Researcher: What surface does this 90-residue minibinder cover on its target, a bacterial DUF2249 domain-containing protein?

Target sequence: MSAGGAGKPLEIFETIDARGWEPPQPMMRVLDTLERLPRGKKVIMLLHCEPRPLFRVLKNNSFDYRCRFVPDGHFEITIWHYADTLATSADLD

Starting binder: DEKFWALLRVFKEALEFLPKNDKDLFEFFEEAFFAFLGAFAKPPEESKILLKKLAKKLEKGKERIGKAKNPEARKRGFEWADKLKKILLQ

In silico complex, binder last:
Amino acid sequence: MSAGGAGKPLEIFETIDARGWEPPQPMMRVLDTLERLPRGKKVIMLLHCEPRPLFRVLKNNSFDYRCRFVPDGHFEITIWHYADTLATSADLD
Amino acid sequence: DEKFWALLRVFKEALEFLPKNDKDLFEFFEEAFFAFLGAFAKPPEESKILLKKLAKKLEKGKERIGKAKNPEARKRGFEWADKLKKILLQ
């Protein structure tokens, strides 16, 4: 079922296509969504620009993320609660 | 962090009254919003200093809010700034 030992992949809570949005709308929208994000789920956001100021804010609010550049010219940012990362990786040692 | 989320909600309230054709007021809003994010991107001791600086920026920014031609934008802008400052100084 899931990779990473006995865990299962995080379900998508919401996908936010913010390509073409004006600042600061994408950051405000994703942060609003994260306030409601349940444990065990993830948010996906699509942007034309790398949202560098967001990443430190995420870490400081106990979220983890993955940022991937898609070759056709946009960024895909996946965000989840940090506890879901730590719980999965704690069993590897 | 409850303070981070409470502040974010108040920044969102500005979108209800912020006139997009008032460039100076919109720039002030953006400056304040990114200062807010910047403060929460720092370790706790630095963050406290930056939040106090943001409260001062909001007070000074009432001068810029007061220049808005739309009376509703002025009134709601002053209320918005005061609401943010209250949370920032808690």
């Amino acid at each position: 079922m899931s990779a990473g030992g006995a865990g299962k992949p995080l379900e998508i809570f919401e996908t936010i296509d913010a390509r073409g949005w004006e600042p600061p709308q994408p950051m405000m929208r994703v942060l609003d969504t994260l306030e409601r994000l349940p444990r065990g789920k993830k948010v996906i956001m699509l942007l034309h620009c790398e949202p560098r100021p967001l990443f430190r804010v995420l870490k400081n609010n106990s979220f983890d993320y993955r940022c991937r550049f898609v070759p056709d010219g946009h960024f895909e940012i996946t965000i989840w609660h940090y506890a879901d990362t730590l719980a999965t990786s704690a069993d590897l040692d | 962090d409850e303070k981070f989320w409470a502040l974010l909600r108040v920044f969102k309230e500005a979108l209800e009254f912020l006139p997009k054709n008032d460039k100076d007021l919109f720039e002030f809003f953006e400056e304040a919003f990114f200062a807010f994010l910047g403060a929460f991107a720092k370790p706790p001791e630095e963050s406290k200093i930056l939040l106090k600086k943001l409260a001062k920026k909001l007070e000074k920014g009432k001068e810029r809010i007061g220049k808005a031609k739309n009376p509703e934008a002025r009134k709601r802008g002053f209320e918005w700034a005061d609401k943010l400052k209250k949370i920032l100084l808690q």

Modeller: A largely helical, hydrophobic patch around target M27, M28 and L31, with acidic D32 and E35 and polar N60 and N61 nearby. Binder helices 1 and 2 lie against it. All structures and outcomes here are computed, with no affinity measurements behind them.

Researcher: Each mutant builds on the best binder so far, the reference. What about F34Y, F40T and K42H together?

Modeller: Predicted binding is about the same. Binder Y34 keeps target P24 but loses M27, while T40 retains the backbone hydrogen bond to target N60. Position 42 stays marginal.

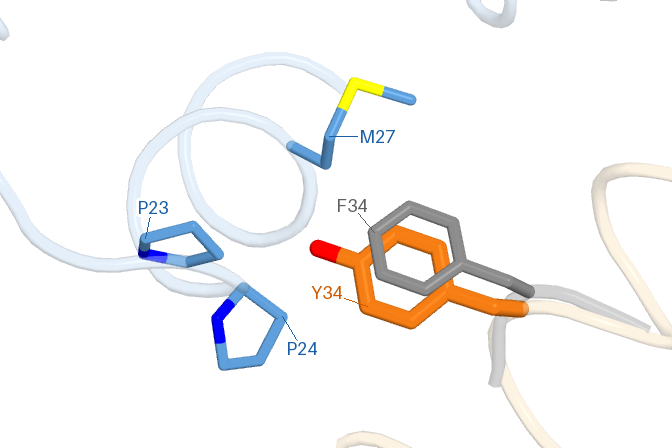
F34Y beside target P23, P24 and M27, with the old side chain gray, the new orange and target residues blue. The close-ups each come from a single predicted structure, whose polar contacts are dashed; the text goes by what most predictions agree on, which may be fewer bonds.

Researcher: And L37F, in helix 2?

Modeller: It is predicted to bind worse. Leucine meets target M27, and the ring also reaches L31, P53, L54 and V57. However, binder F29 and F34 lose contacts. The bulk may be awkward here, although similar losses accompany the previous mutant's unchanged outcome.

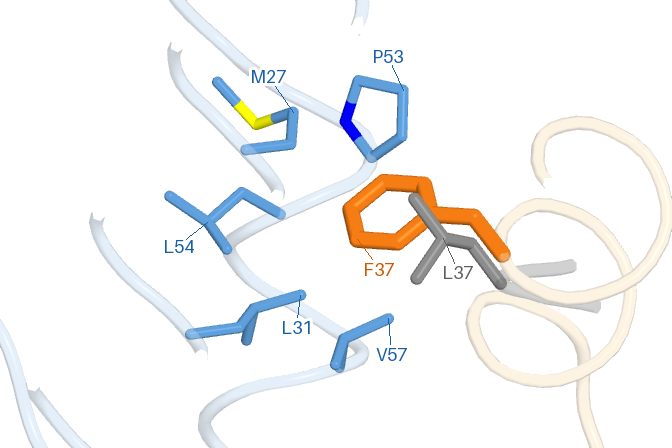
L37F among target M27, L31, P53, L54 and V57.

Researcher: What does W5V do in helix 1?

Modeller: It brings a large predicted loss. The tryptophan rests against target L34, E35 and F63, a span valine probably cannot cover. The mutant cannot be placed reliably on the target.

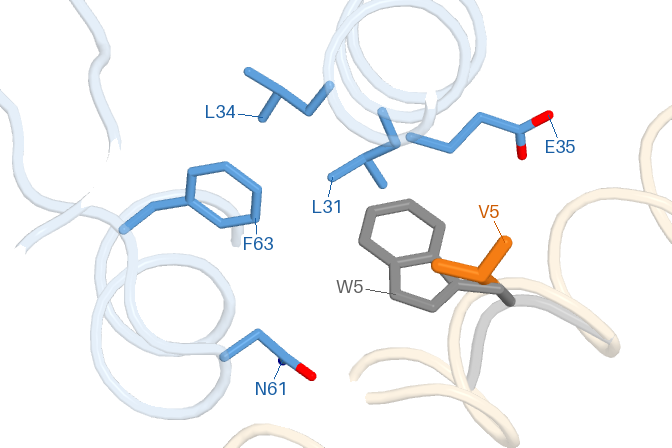
W5V near target L34, E35 and F63.

Researcher: How about K12R?

Modeller: It is level by the score. Arginine keeps the positive charge and the salt bridge to target D32, though contact with target M28 goes.

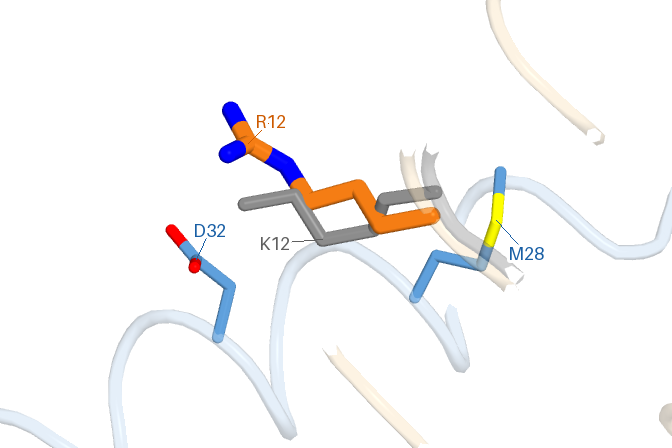
K12R with target M28 and D32.

Researcher: What about L15K, F29V and A41Q?

Modeller: Predicted binding is far weaker. In the reference, binder L15 and F29 cover target M28, and A41 makes a backbone hydrogen bond to target N60. Added charge, lost packing or crowding could each matter, but the mutant's placement is uncertain and no edit is isolated.

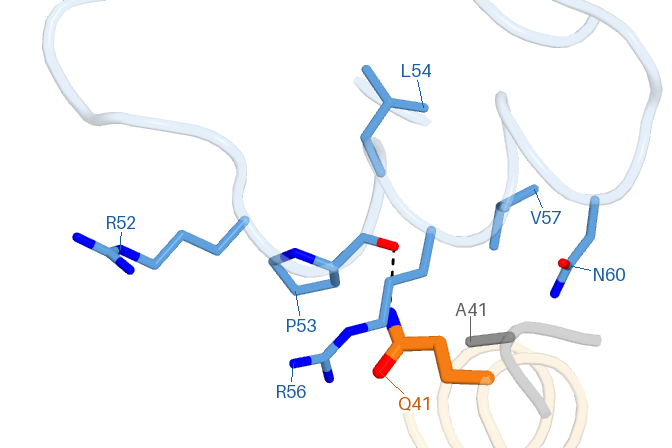
A41Q near target P53, R56, V57 and N60.

Researcher: And L37V?

Modeller: It is expected to make little difference. Valine still reaches target M27, suggesting that this site accepts a smaller aliphatic side chain more readily than a ring.

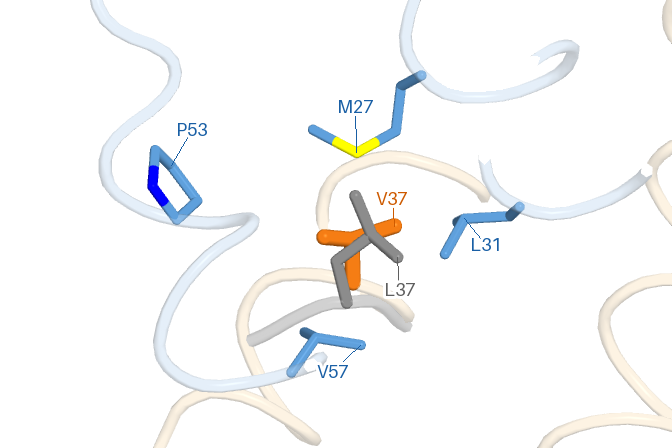
L37V beside target M27, L31, P53 and V57.

Researcher: How do W5Y, K12R and F33M fare?

Modeller: They are far inferior by the score, with no dependable binding geometry. K12R alone is tolerated, which points toward shrinking binder W5, removing the F33 ring from target P24 and M28, or the combination.

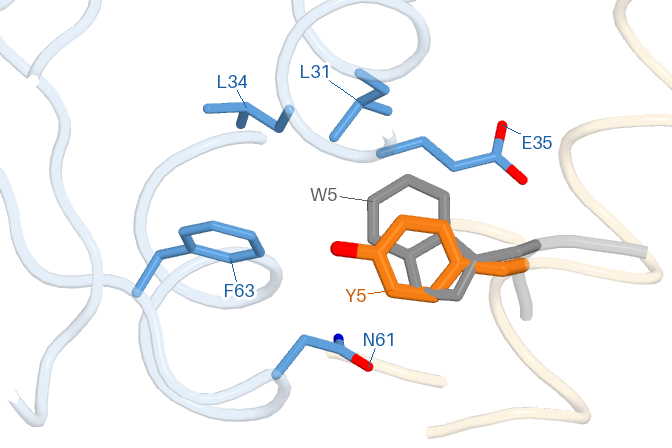
W5Y near target L34, E35 and F63.

Researcher: And F4L, K12G and E30D?

Modeller: These are expected to hurt greatly, and the mutant's position on the target is unresolved. They remove the ring lying against target L31, V57 and N61, and the charge paired with target D32. Glycine may also loosen helix 1, while binder E30 is peripheral. Their effects cannot be separated.

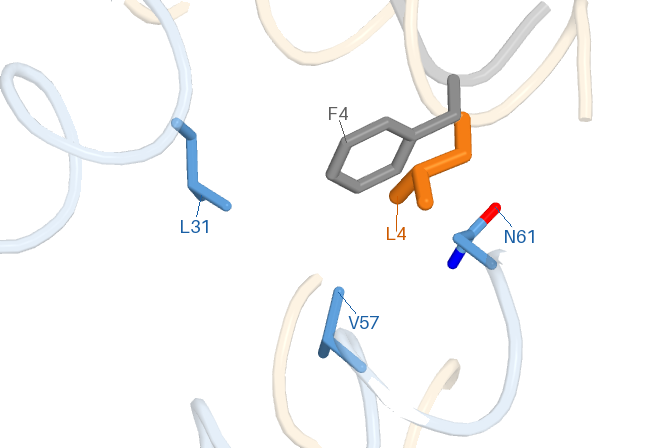
F4L with target L31, V57 and N61.

Researcher: What does L8F do?

Modeller: It gives a large predicted gain and becomes the reference. Leucine meets only target L31, whereas phenylalanine spans M28, L31 and D32, plausibly filling spare room beneath helix 1. Binder R9 adds packing against target E35, and binder K12 gains a salt bridge to it.

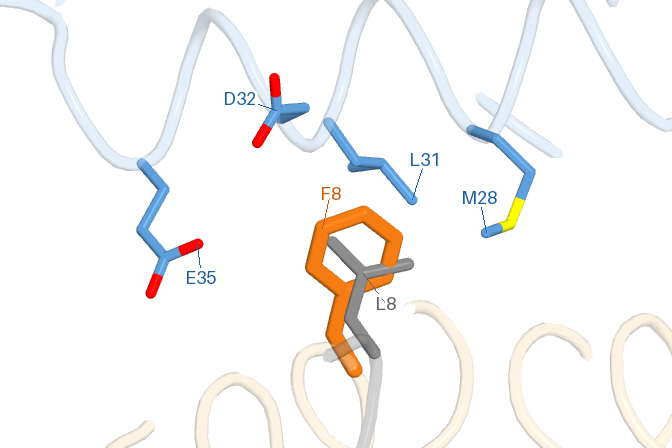
L8F among target M28, L31, D32 and E35.

Researcher: And F4S?

Modeller: It is predicted to bind far worse. Serine holds none of the ring's contacts with target L31, V57 and N61, and binder K12 loses target M28 and E35. Position 4 appears to need hydrophobic bulk.

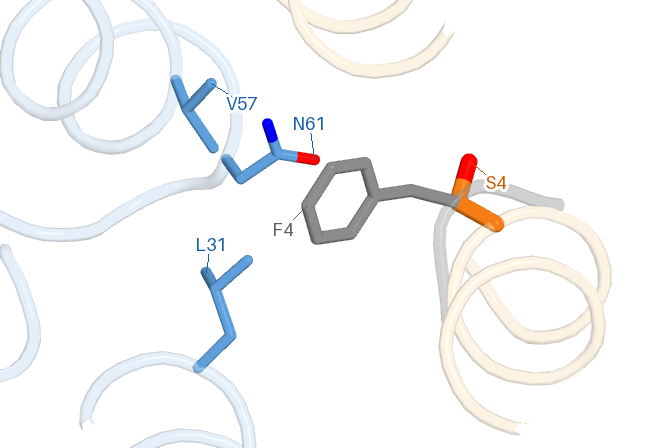
F4S beside target L31, V57 and N61.

Researcher: What about K42Q, in the loop after helix 2?

Modeller: It is superior by the score and is carried forward. Both side chains only graze target N60, and binder R9 and K12 shed some contacts, so the contacts do not explain the gain.

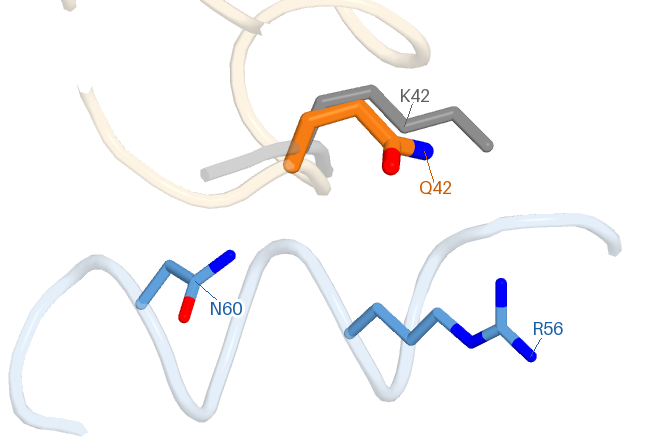
K42Q near target R56 and N60.

Researcher: How does E30T compare?

Modeller: Predicted binding is essentially unchanged, so the reference stays. Threonine lies against target P24 as glutamate does, suggesting the charge is dispensable.

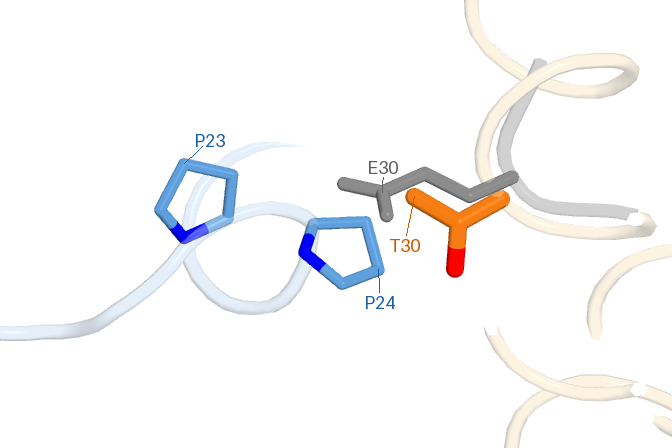
E30T with target P23 and P24.

Researcher: And L88A, in helix 4?

Modeller: It roughly ties by the score and is not kept. Neither residue makes lasting contact with the target.

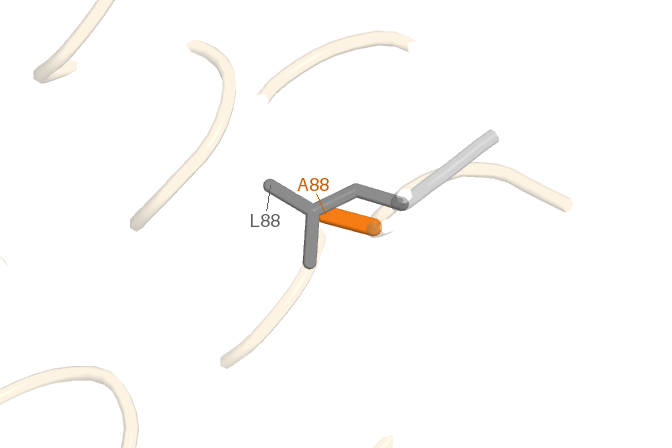
L88A, with no target residue close enough to draw.

Researcher: What happens with F8V?

Modeller: Predicted binding is weaker. Valine keeps target L31 but gives up M28 and D32. Binder K12 and F33 pick up contacts, apparently too little to replace the ring.

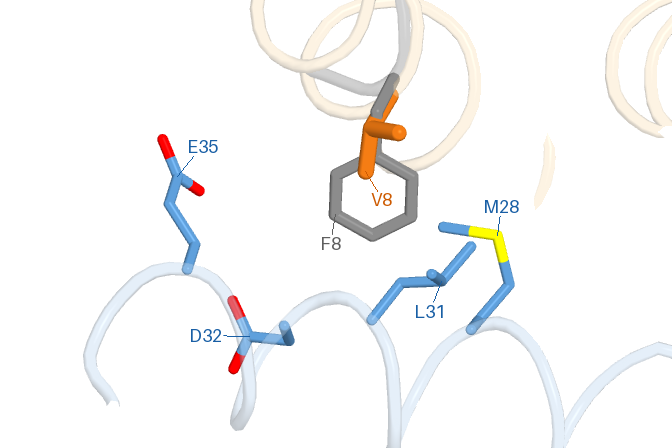
F8V among target M28, L31, D32 and E35.

Researcher: And Q42Y?

Modeller: It is inferior by the score. Tyrosine, like glutamine, only brushes target N60, and binder R9, K12 and F29 even gain contacts. The cause is unclear.

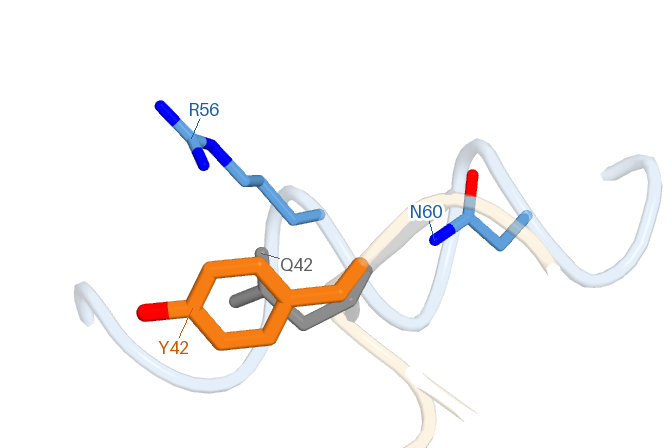
Q42Y near target R56 and N60.

Researcher: What about F4T, F8N and K12N?

Modeller: That is a large predicted loss. Binder T4 hydrogen-bonds to target N61 but loses L31 and V57. Binder N8 retains only target L31, and N12 touches target M28 instead of pairing with D32. Small polar groups seem poor substitutes for the rings and charge, though each edit's share is unknown.

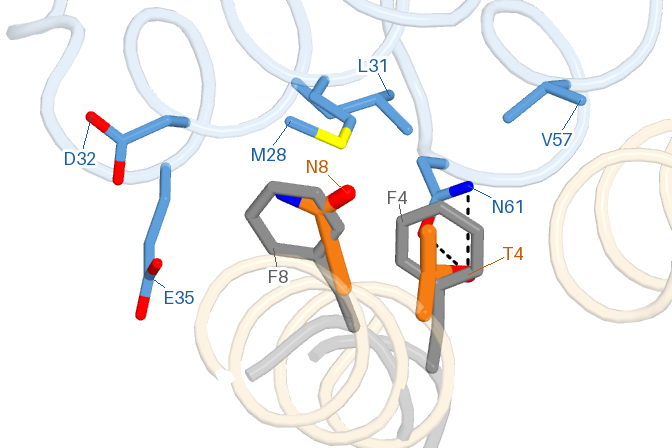
F8N and F4T with target M28, L31, D32, V57 and N61.

Researcher: How does E30Y fare?

Modeller: It is expected to hurt. Tyrosine extends the contact from target P24 to P23, and binder K12 and F29 gain contacts too, none of which accounts for the loss.

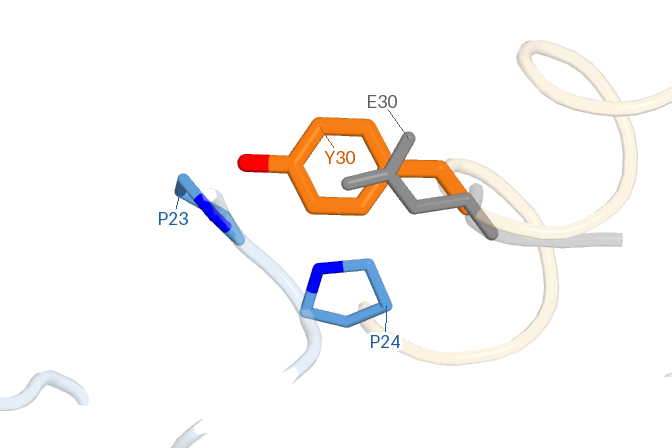
E30Y beside target P23 and P24.

Researcher: And D1S, E30T and F40A?

Modeller: This mutant is predicted to bind better and becomes the reference. Binder S1 makes a backbone hydrogen bond to target N61, which D1 only skims. Binder A40 keeps its backbone bond to target N60, Q42 gains one, and T30 stays against target P24. E30T alone changes little, so the other edits may matter more, but neither is isolated.

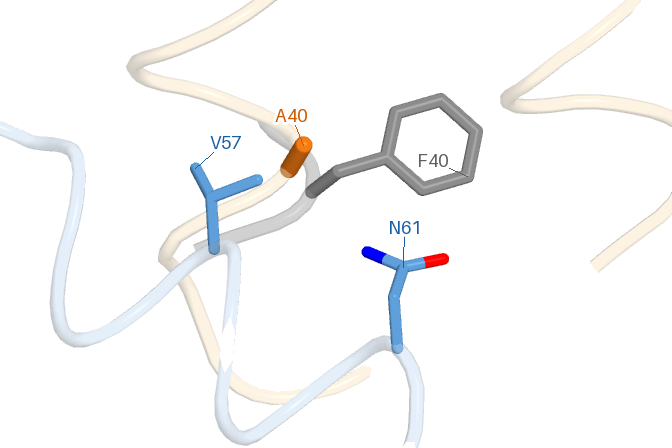
F40A near target V57 and N61.

Researcher: Which design is best overall?

Modeller: That one, carrying D1S, L8F, E30T, F40A and K42Q. Its predicted binding is far stronger than the start's, and its interface is modelled with confidence.

Final binder: SEKFWALFRVFKEALEFLPKNDKDLFEFFTEAFFAFLGAAAQPPEESKILLKKLAKKLEKGKERIGKAKNPEARKRGFEWADKLKKILLQ

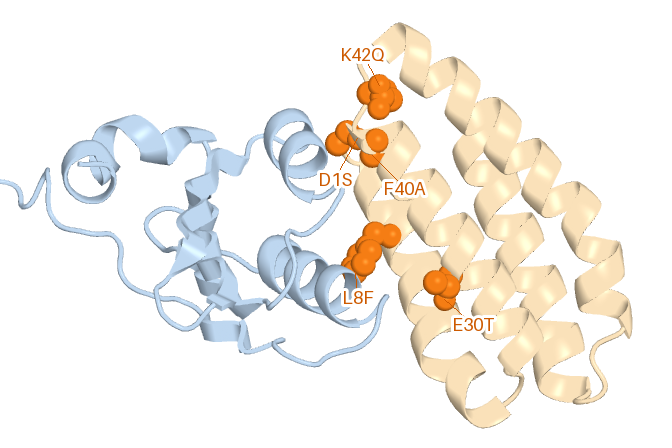
The final complex, with the target pale blue, the binder pale orange and side chains that differ from the start as orange spheres.

Researcher: What does this target want from a binder?

Modeller: The predictions favor an aromatic face on helix 1, with binder F4, W5 and F8 around target L31, and positive side chains at 9 and 12 pairing with target E35 and D32. On helix 2, the best design keeps F33 and F34 over target P24 and M27, with a modest aliphatic residue at 37. Binder positions 40 to 42 and 1 engage target N60 and N61 through backbone hydrogen bonds. Alanine suffices at 40, and glutamine is favored at 42.

They disfavor small side chains at binder positions 4, 5 and 8, tyrosine at 30 or 42, and phenylalanine at 37, even where a larger ring adds contacts.